# Antibody variants against an acidic loop of the head decoration protein

The most distinctive residue of this site on the head decoration protein was a loop aspartate, which the starting antibody Fv surrounded with arginine, histidine and phenylalanine side chains. All structures and binding outcomes here were computed, and none was measured.

Target sequence: MKMFEQIGEFTPDSLITSEDFSILKEGIGLKAGQGVLKRGSLIVKSEKAGYLAGTADIEGKIFGILTDDTDTGADAAGDNIPAVCYQTGNFNRAAVIVAEGATVDTYEDDMKAVSLFLRNVQKYE

Starting Fv: VH: QVQLVQSGAEVKKPGASVKVSCKAFGYTFTDRFIHWVRQAPGQGLEWVGWISSKRGITNYAQKFQGRVTMTRDTSISTAYMELSRLRSDDTAVYYCARRLSHDRGLGIWGQGTMVTVSS VL: DIQMTQSPSSVSASVGDRVTIACRASESIRGHLNWYQQRPGKAPQLLIYAASRLQSGVPSRFSGSGSGTDFTLTINSLQPEDFATYYCQQYFSSPRTFGGGTKLEIK

Here is the predicted structure of the unmutated complex.
């Protein structure tokens, strides 16, 4: 049985491209010391903590897309910071954020495998 | 047990290339980046770069841009570092290494590969 | 690139002495600093991560401190096995960079 429900508040913006179905959300502890992670950041999970995808020398499995700006602070030894990620949905490719030096296209197949779908903004292509 | 085992010592002439291998044991190879660090005789540690074992994405120190290529073969859990247009000052022990965990430093090191560049 | 400057480049000390080693980053690395020990002929070993956290199995006579740009490694009551070369390394950004090393020699 699929769950189709609106979770939390709806905020119109360029990240989500379709609102025709429910968007599932799940919590994660973001690893401290990553600074401010913006809404739309692609999060990978590694060793029970969330990291911005493409973070240098971190390998992890795609977890979701961050729902809100989250300040993870400066102290790398700090406790994980609670946050919420979208677990499924259709997302504007240009609005999904990965680490500097990485590209979101590298993650597309892994994202599809967990029902995170990249879409282009409508234009002649 | 977790370990990294490197290919044997190499002797090369200036202008040649060398390719050092680093085979991983005792862990899922795609779970960690492989870092390469070199050390000239009597000198300090110098970071060369890293490669994502899973994705093949690389990052090189600026000094080595254009001369170093890092690759990996996930089917045999092996990373490679190739350095081209060798100079005598490339003589060094080349280490591969990986992090112990996501919030710790390089705690697993290969035994090192001596590369000697002499005319 | 973030440059790491270690001082001193070498130090002579006796068993039982207290030694401090400094590491300075060219820009803030917050607390993203590792310390390594390297004995002659061996690969480096991780001592301290996150500027101040001891790696498992490292004796409590080792301690690290600092944040931002200025960091120290302190060894209290030196033991014979502590005579080695010590390196700091930042992991705040790529490329990763090491300090130049500090050789600790027996007096």

That aspartate was target Asp57. Antibody residues are labelled heavy or light, and numbering runs sequentially along each chain instead of following an antibody scheme. Each variant was built on the baseline, meaning the best design so far.

## 1. Heavy Arg99 to Glu

Predicted binding was weaker when heavy Arg99, in CDR-H3, became Glu. The arginine had rested against target Asp57 and formed a salt bridge with it, whereas the variant could not be placed reliably. Setting one carboxylate opposite another probably replaced attraction with repulsion.

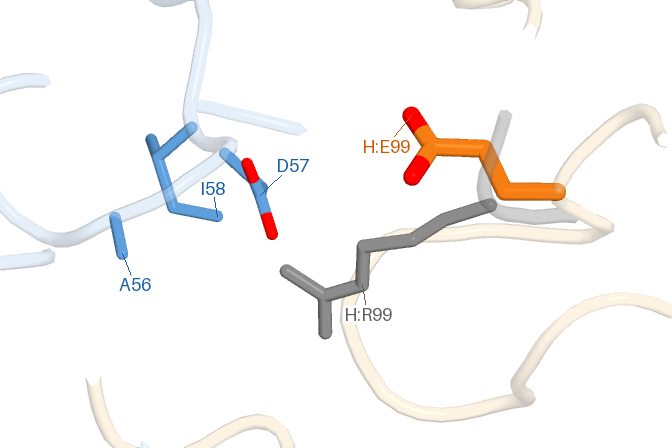
Heavy Arg99 to Glu, with the old side chain gray, the new one orange and target Ala56, Asp57 and Ile58 blue. Only one of the repeated predictions is pictured each time, with dashes for its possible hydrogen bonds; the text counts only contacts that most of the models share.

## 2. Heavy His102 to Arg

Changing heavy His102 to Arg reduced predicted binding. This CDR-H3 histidine had nestled among target Ser46, Glu47, Tyr51 and Ile58, with a backbone hydrogen bond to Glu47. No dependable complex emerged with arginine, which may have been too long for the space even though its charge complemented Glu47.

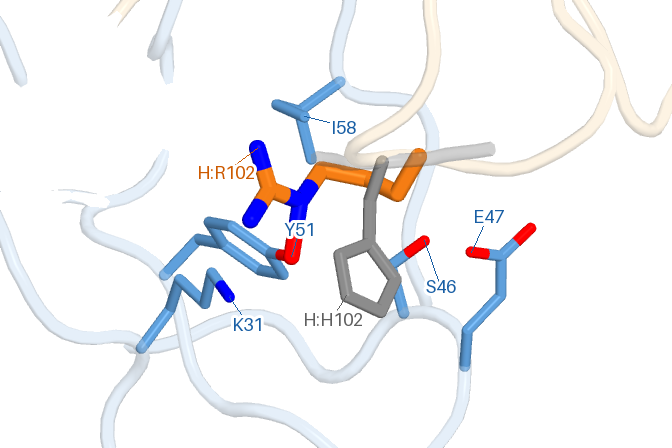
Heavy His102 to Arg among target Ser46, Glu47, Tyr51 and Ile58.

## 3. Heavy Arg99 to Tyr and light Arg53 to Leu

Heavy Arg99 to Tyr, combined with light Arg53 to Leu, had a negative predicted effect. Tyrosine could not reproduce the salt bridge to target Asp57, and leucine's side chain could not replace the CDR-L2 arginine's hydrogen bond to the target Ala77 backbone. The new geometry was uncertain, and either edit might have been responsible.

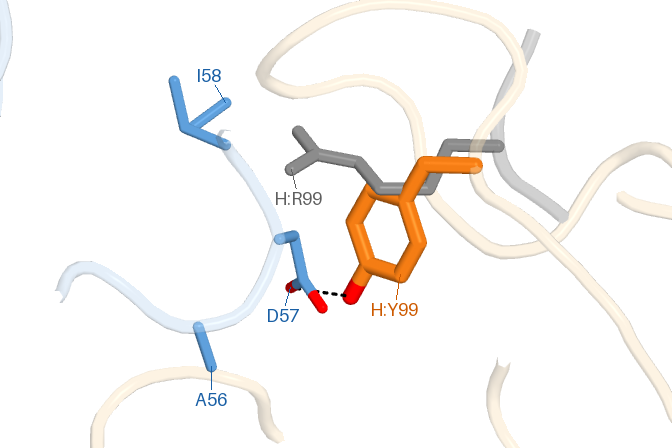
Heavy Arg99 to Tyr beside target Ala56, Asp57 and Ile58.

## 4. Heavy Ser53 to Asp

The CDR-H2 edit of heavy Ser53 to Asp was predicted to weaken binding. Serine had only grazed target Glu59. The variant's contacts could not be established, but an added negative charge so near that glutamate was plausibly repelled.

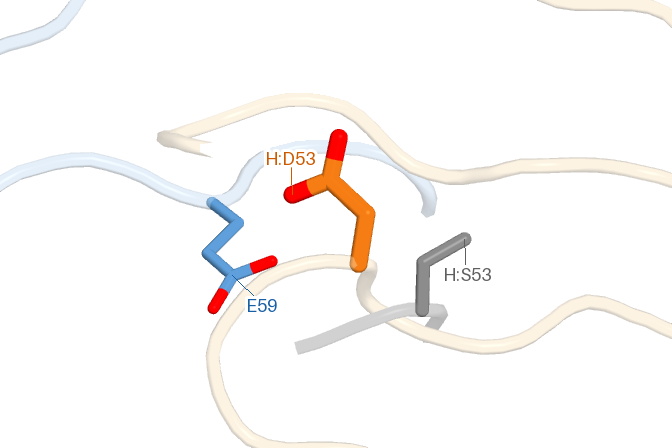
Heavy Ser53 to Asp next to target Glu59.

## 5. Heavy Arg99 to His and light Arg96 to Tyr

A variant pairing heavy Arg99 to His with light Arg96 to Tyr was inferior by the score. Both arginines, from CDR-H3 and CDR-L3, had formed salt bridges with target Asp57. Their largely neutral replacements gave no trustworthy arrangement, perhaps because the aspartate lost its countercharges, although the edits' separate effects were unknown.

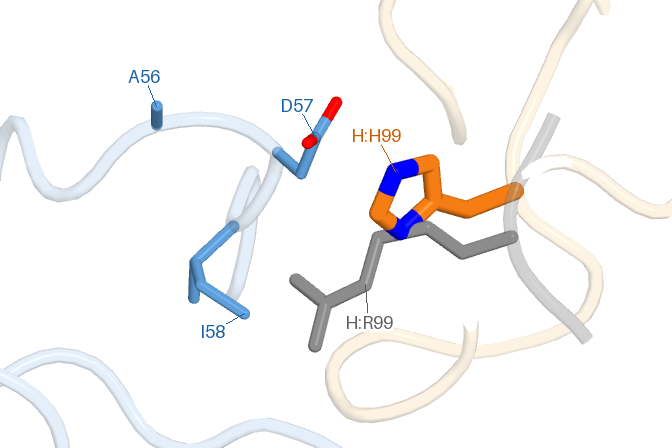
Heavy Arg99 to His with target Ala56, Asp57 and Ile58.

## 6. Heavy Ser52 to His

Predicted binding was reduced on changing heavy Ser52 to His. The CDR-H2 serine had hydrogen-bonded to target Glu59, and the variant's binding mode was unresolved. An imidazole ring can also donate a hydrogen bond, but it probably did not fit where a small hydroxyl had.

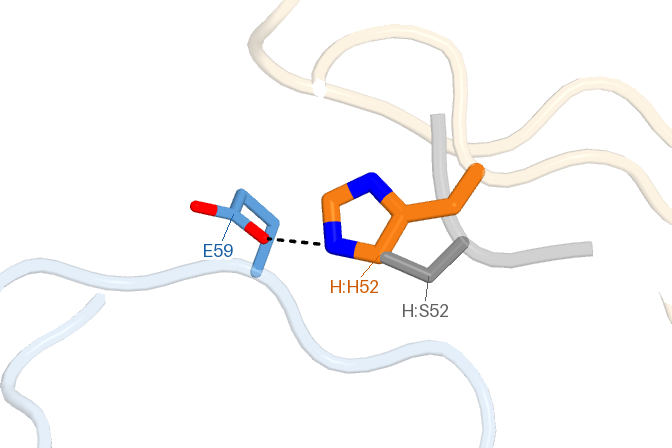
Heavy Ser52 to His near target Glu59.

## 7. Heavy Trp50 to Lys and heavy Asp103 to Trp

Together, heavy Trp50 to Lys and heavy Asp103 to Trp gave weaker predicted binding. The CDR-H2 tryptophan had lain against target Ala56, while the CDR-H3 aspartate had formed a salt bridge with target Lys31. The variant found no convincing placement. Losing the nonpolar surface, the charge pair or both could have accounted for this.

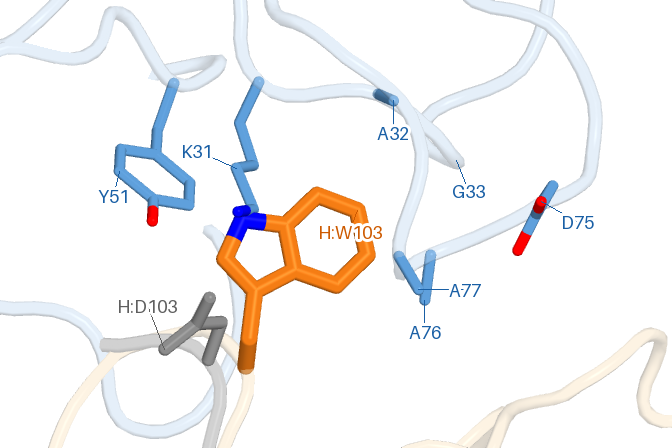
Heavy Asp103 to Trp, with the variant superimposed on the earlier design's pose, near target Lys31, Tyr51 and Ala76.

## 8. Heavy Ser101 to Asn

The predicted effect of heavy Ser101 to Asn was negative. This CDR-H3 serine had made only glancing contact with target Glu47, and the asparagine's position was uncertain, so the contacts did not explain the result. The starting Fv remained the baseline.

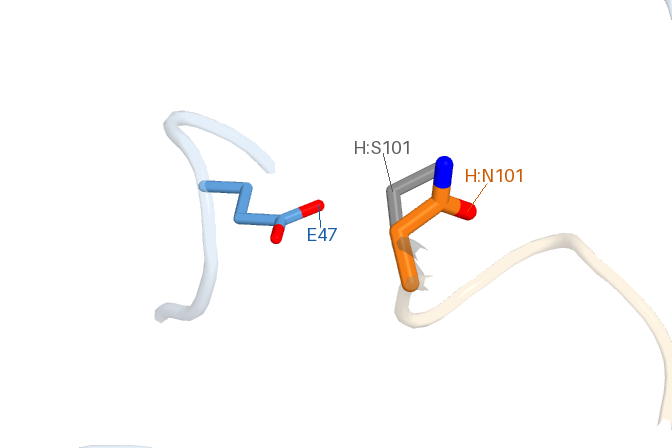
Heavy Ser101 to Asn alongside target Glu47.

## 9. Heavy His102 to Asp and light Gly31 to Thr

With heavy His102 to Asp and light Gly31 to Thr, predicted binding was far stronger, and both edits entered the baseline. The aspartate gained a hydrogen bond to target Ser46, kept the backbone hydrogen bond to Glu47 and still touched Glu47 and Ile58. It gave up contact with target Tyr51 and brought a like charge close to Glu47.

In CDR-L1, light Gly31 had brushed target Ala74, whereas threonine made no consistent contact. Elsewhere, heavy Lys54 gained a hydrogen bond to the target Gly60 backbone, and heavy Arg55 reached target Thr106. A shorter side chain at heavy 102 may have let the heavy chain settle better, but neither edit was tested alone.

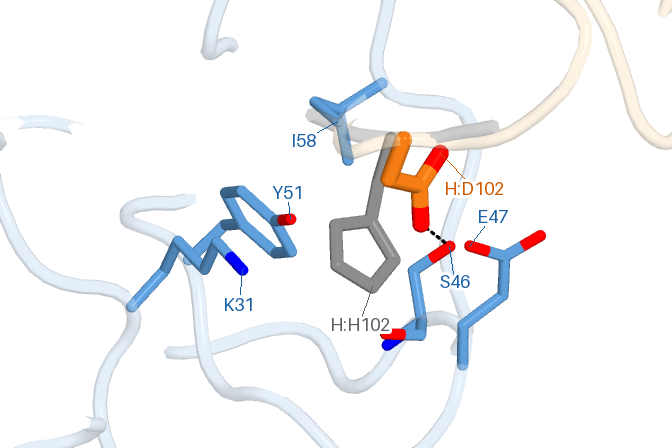
Heavy His102 to Asp among target Ser46, Glu47, Tyr51 and Ile58.

## 10. Heavy Asp102 to Thr

Heavy Asp102 to Thr left predicted binding essentially unchanged, so aspartate stayed. Threonine hydrogen-bonded to target Ser46 and Glu47, touched Tyr51 and Ile58, and removed the like-charge pairing. However, heavy Lys54 lost its bond to target Gly60, and heavy Asp103 lost its salt bridge to target Lys31. The gains and losses may have cancelled, and a negative charge did not appear necessary here.

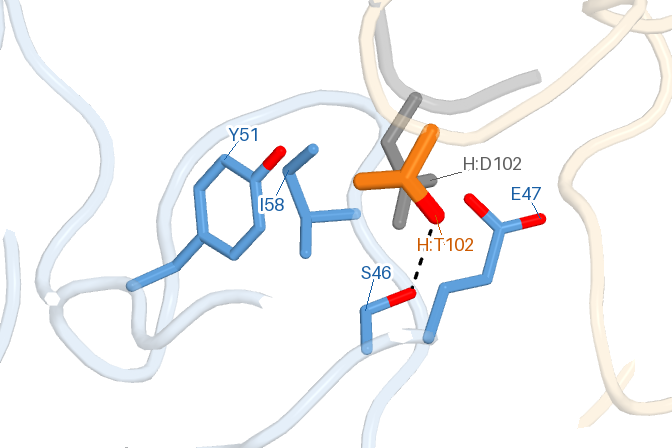
Heavy Asp102 to Thr with target Ser46, Glu47, Tyr51 and Ile58.

## 11. Light Arg30 to Met

The predicted effect of light Arg30 to Met was roughly neutral, and the edit was not kept. Both side chains leaned on target Ala74 from CDR-L1, suggesting that this contact did not need a charge. Heavy Arg55 also lost contact with target Thr106.

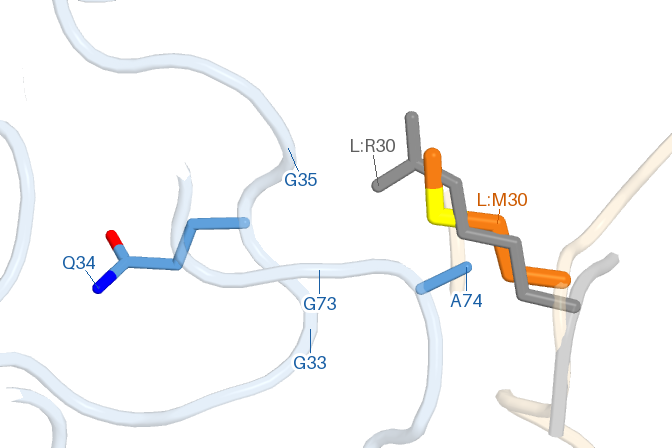
Light Arg30 to Met near target Gln34, Gly73 and Ala74.

## 12. Heavy Phe33 to Tyr

Predicted binding was about the same after heavy Phe33 to Tyr, and the baseline stood. The CDR-H1 ring still lay against target Asp57 and Glu59 but no longer met Ile58, while heavy Arg55 parted from target Thr106. The added hydroxyl found no hydrogen-bond partner on the target, which may explain the lack of gain.

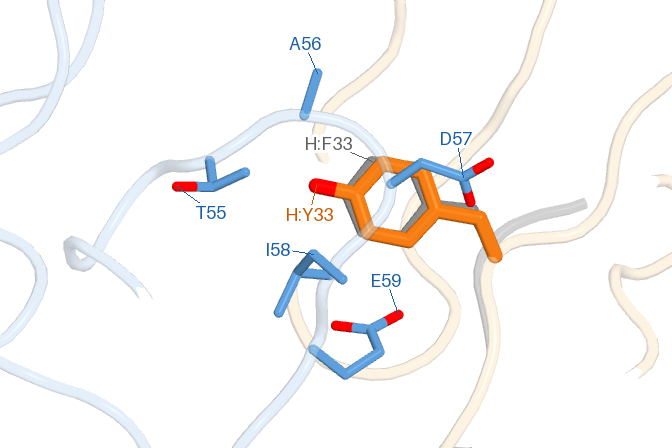
Heavy Phe33 to Tyr beside target Asp57, Ile58 and Glu59.

## 13. Light Arg30 to Ala

Shortening light Arg30 to Ala improved predicted binding, and the edit was carried forward. Arginine had touched target Ala74, whereas alanine made no persistent contact, so no new interaction explained the gain. Since methionine had changed little, removing bulk may have mattered more than removing charge.

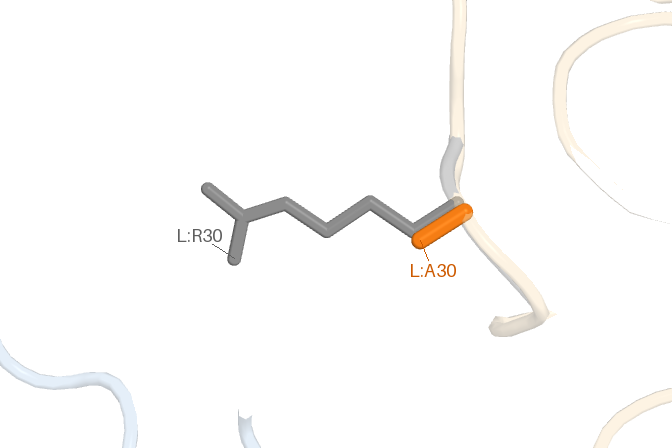
Light Arg30 to Ala, with the old binder superimposed on the new pose and no target residue close enough to draw.

## 14. Heavy Arg55 to Tyr

Heavy Arg55 to Tyr was predicted to strengthen binding and joined the baseline. The CDR-H2 arginine had contacted the helical target residues Thr106 and Tyr107 and formed a salt bridge with Asp110. Tyrosine lay against each of them and hydrogen-bonded to Asp110. Its rigid ring probably covered the helix better while its hydroxyl still offered the carboxylate a partner.

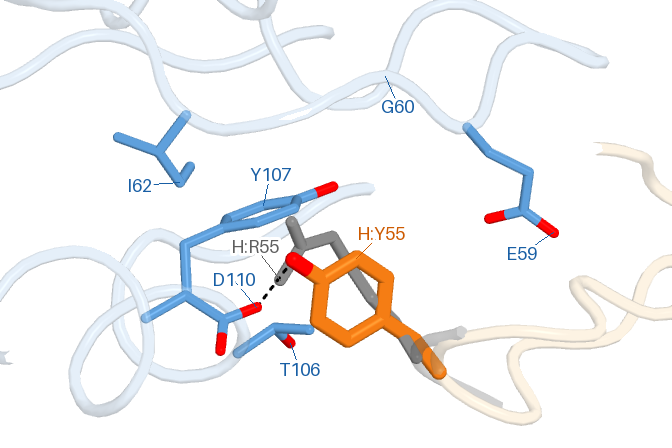
Heavy Arg55 to Tyr by target Thr106, Tyr107 and Asp110.

## What the predictions favored

Variant 14 was the best overall, with far stronger predicted binding than the start. It carried heavy Arg55 to Tyr, heavy His102 to Asp, light Arg30 to Ala and light Gly31 to Thr.

Final Fv: VH: QVQLVQSGAEVKKPGASVKVSCKAFGYTFTDRFIHWVRQAPGQGLEWVGWISSKYGITNYAQKFQGRVTMTRDTSISTAYMELSRLRSDDTAVYYCARRLSDDRGLGIWGQGTMVTVSS VL: DIQMTQSPSSVSASVGDRVTIACRASESIATHLNWYQQRPGKAPQLLIYAASRLQSGVPSRFSGSGSGTDFTLTINSLQPEDFATYYCQQYFSSPRTFGGGTKLEIK

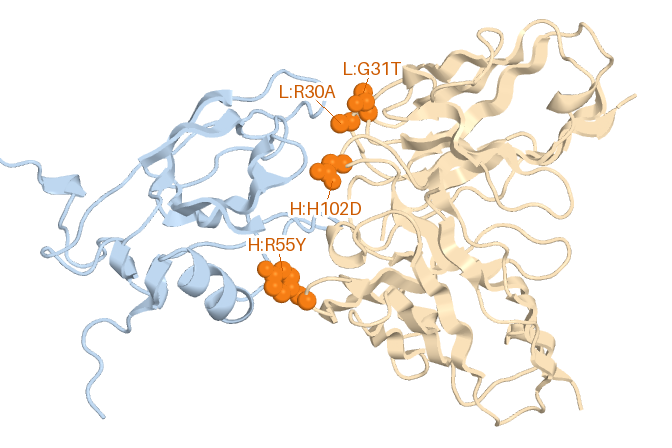
The final complex, with the target pale blue, the antibody pale orange and side chains that differ from the start as orange spheres.

The heavy chain carried the confidently modelled final interface. Around target Asp57, the predictions favored a positive arginine at heavy 99, accompanied by a hydrogen bond from heavy His35 and aromatic rings at heavy 33 and 50. Near target Glu59, they favored small, neutral serines at heavy 52 and 53, with heavy Lys54 bonding to the same loop.

Tyrosine at heavy 55 suited the target helix, and a compact polar residue, Asp or Thr, suited heavy 102 beside target Ser46. Heavy Arg32 and Asp103 supplied countercharges for target Glu47 and Lys31, respectively, while light 30 did best when small.

The predictions argued against replacing heavy Arg99, putting an acid at heavy 53, enlarging heavy Ser52 or Ser101, and placing a long, positive side chain at heavy 102.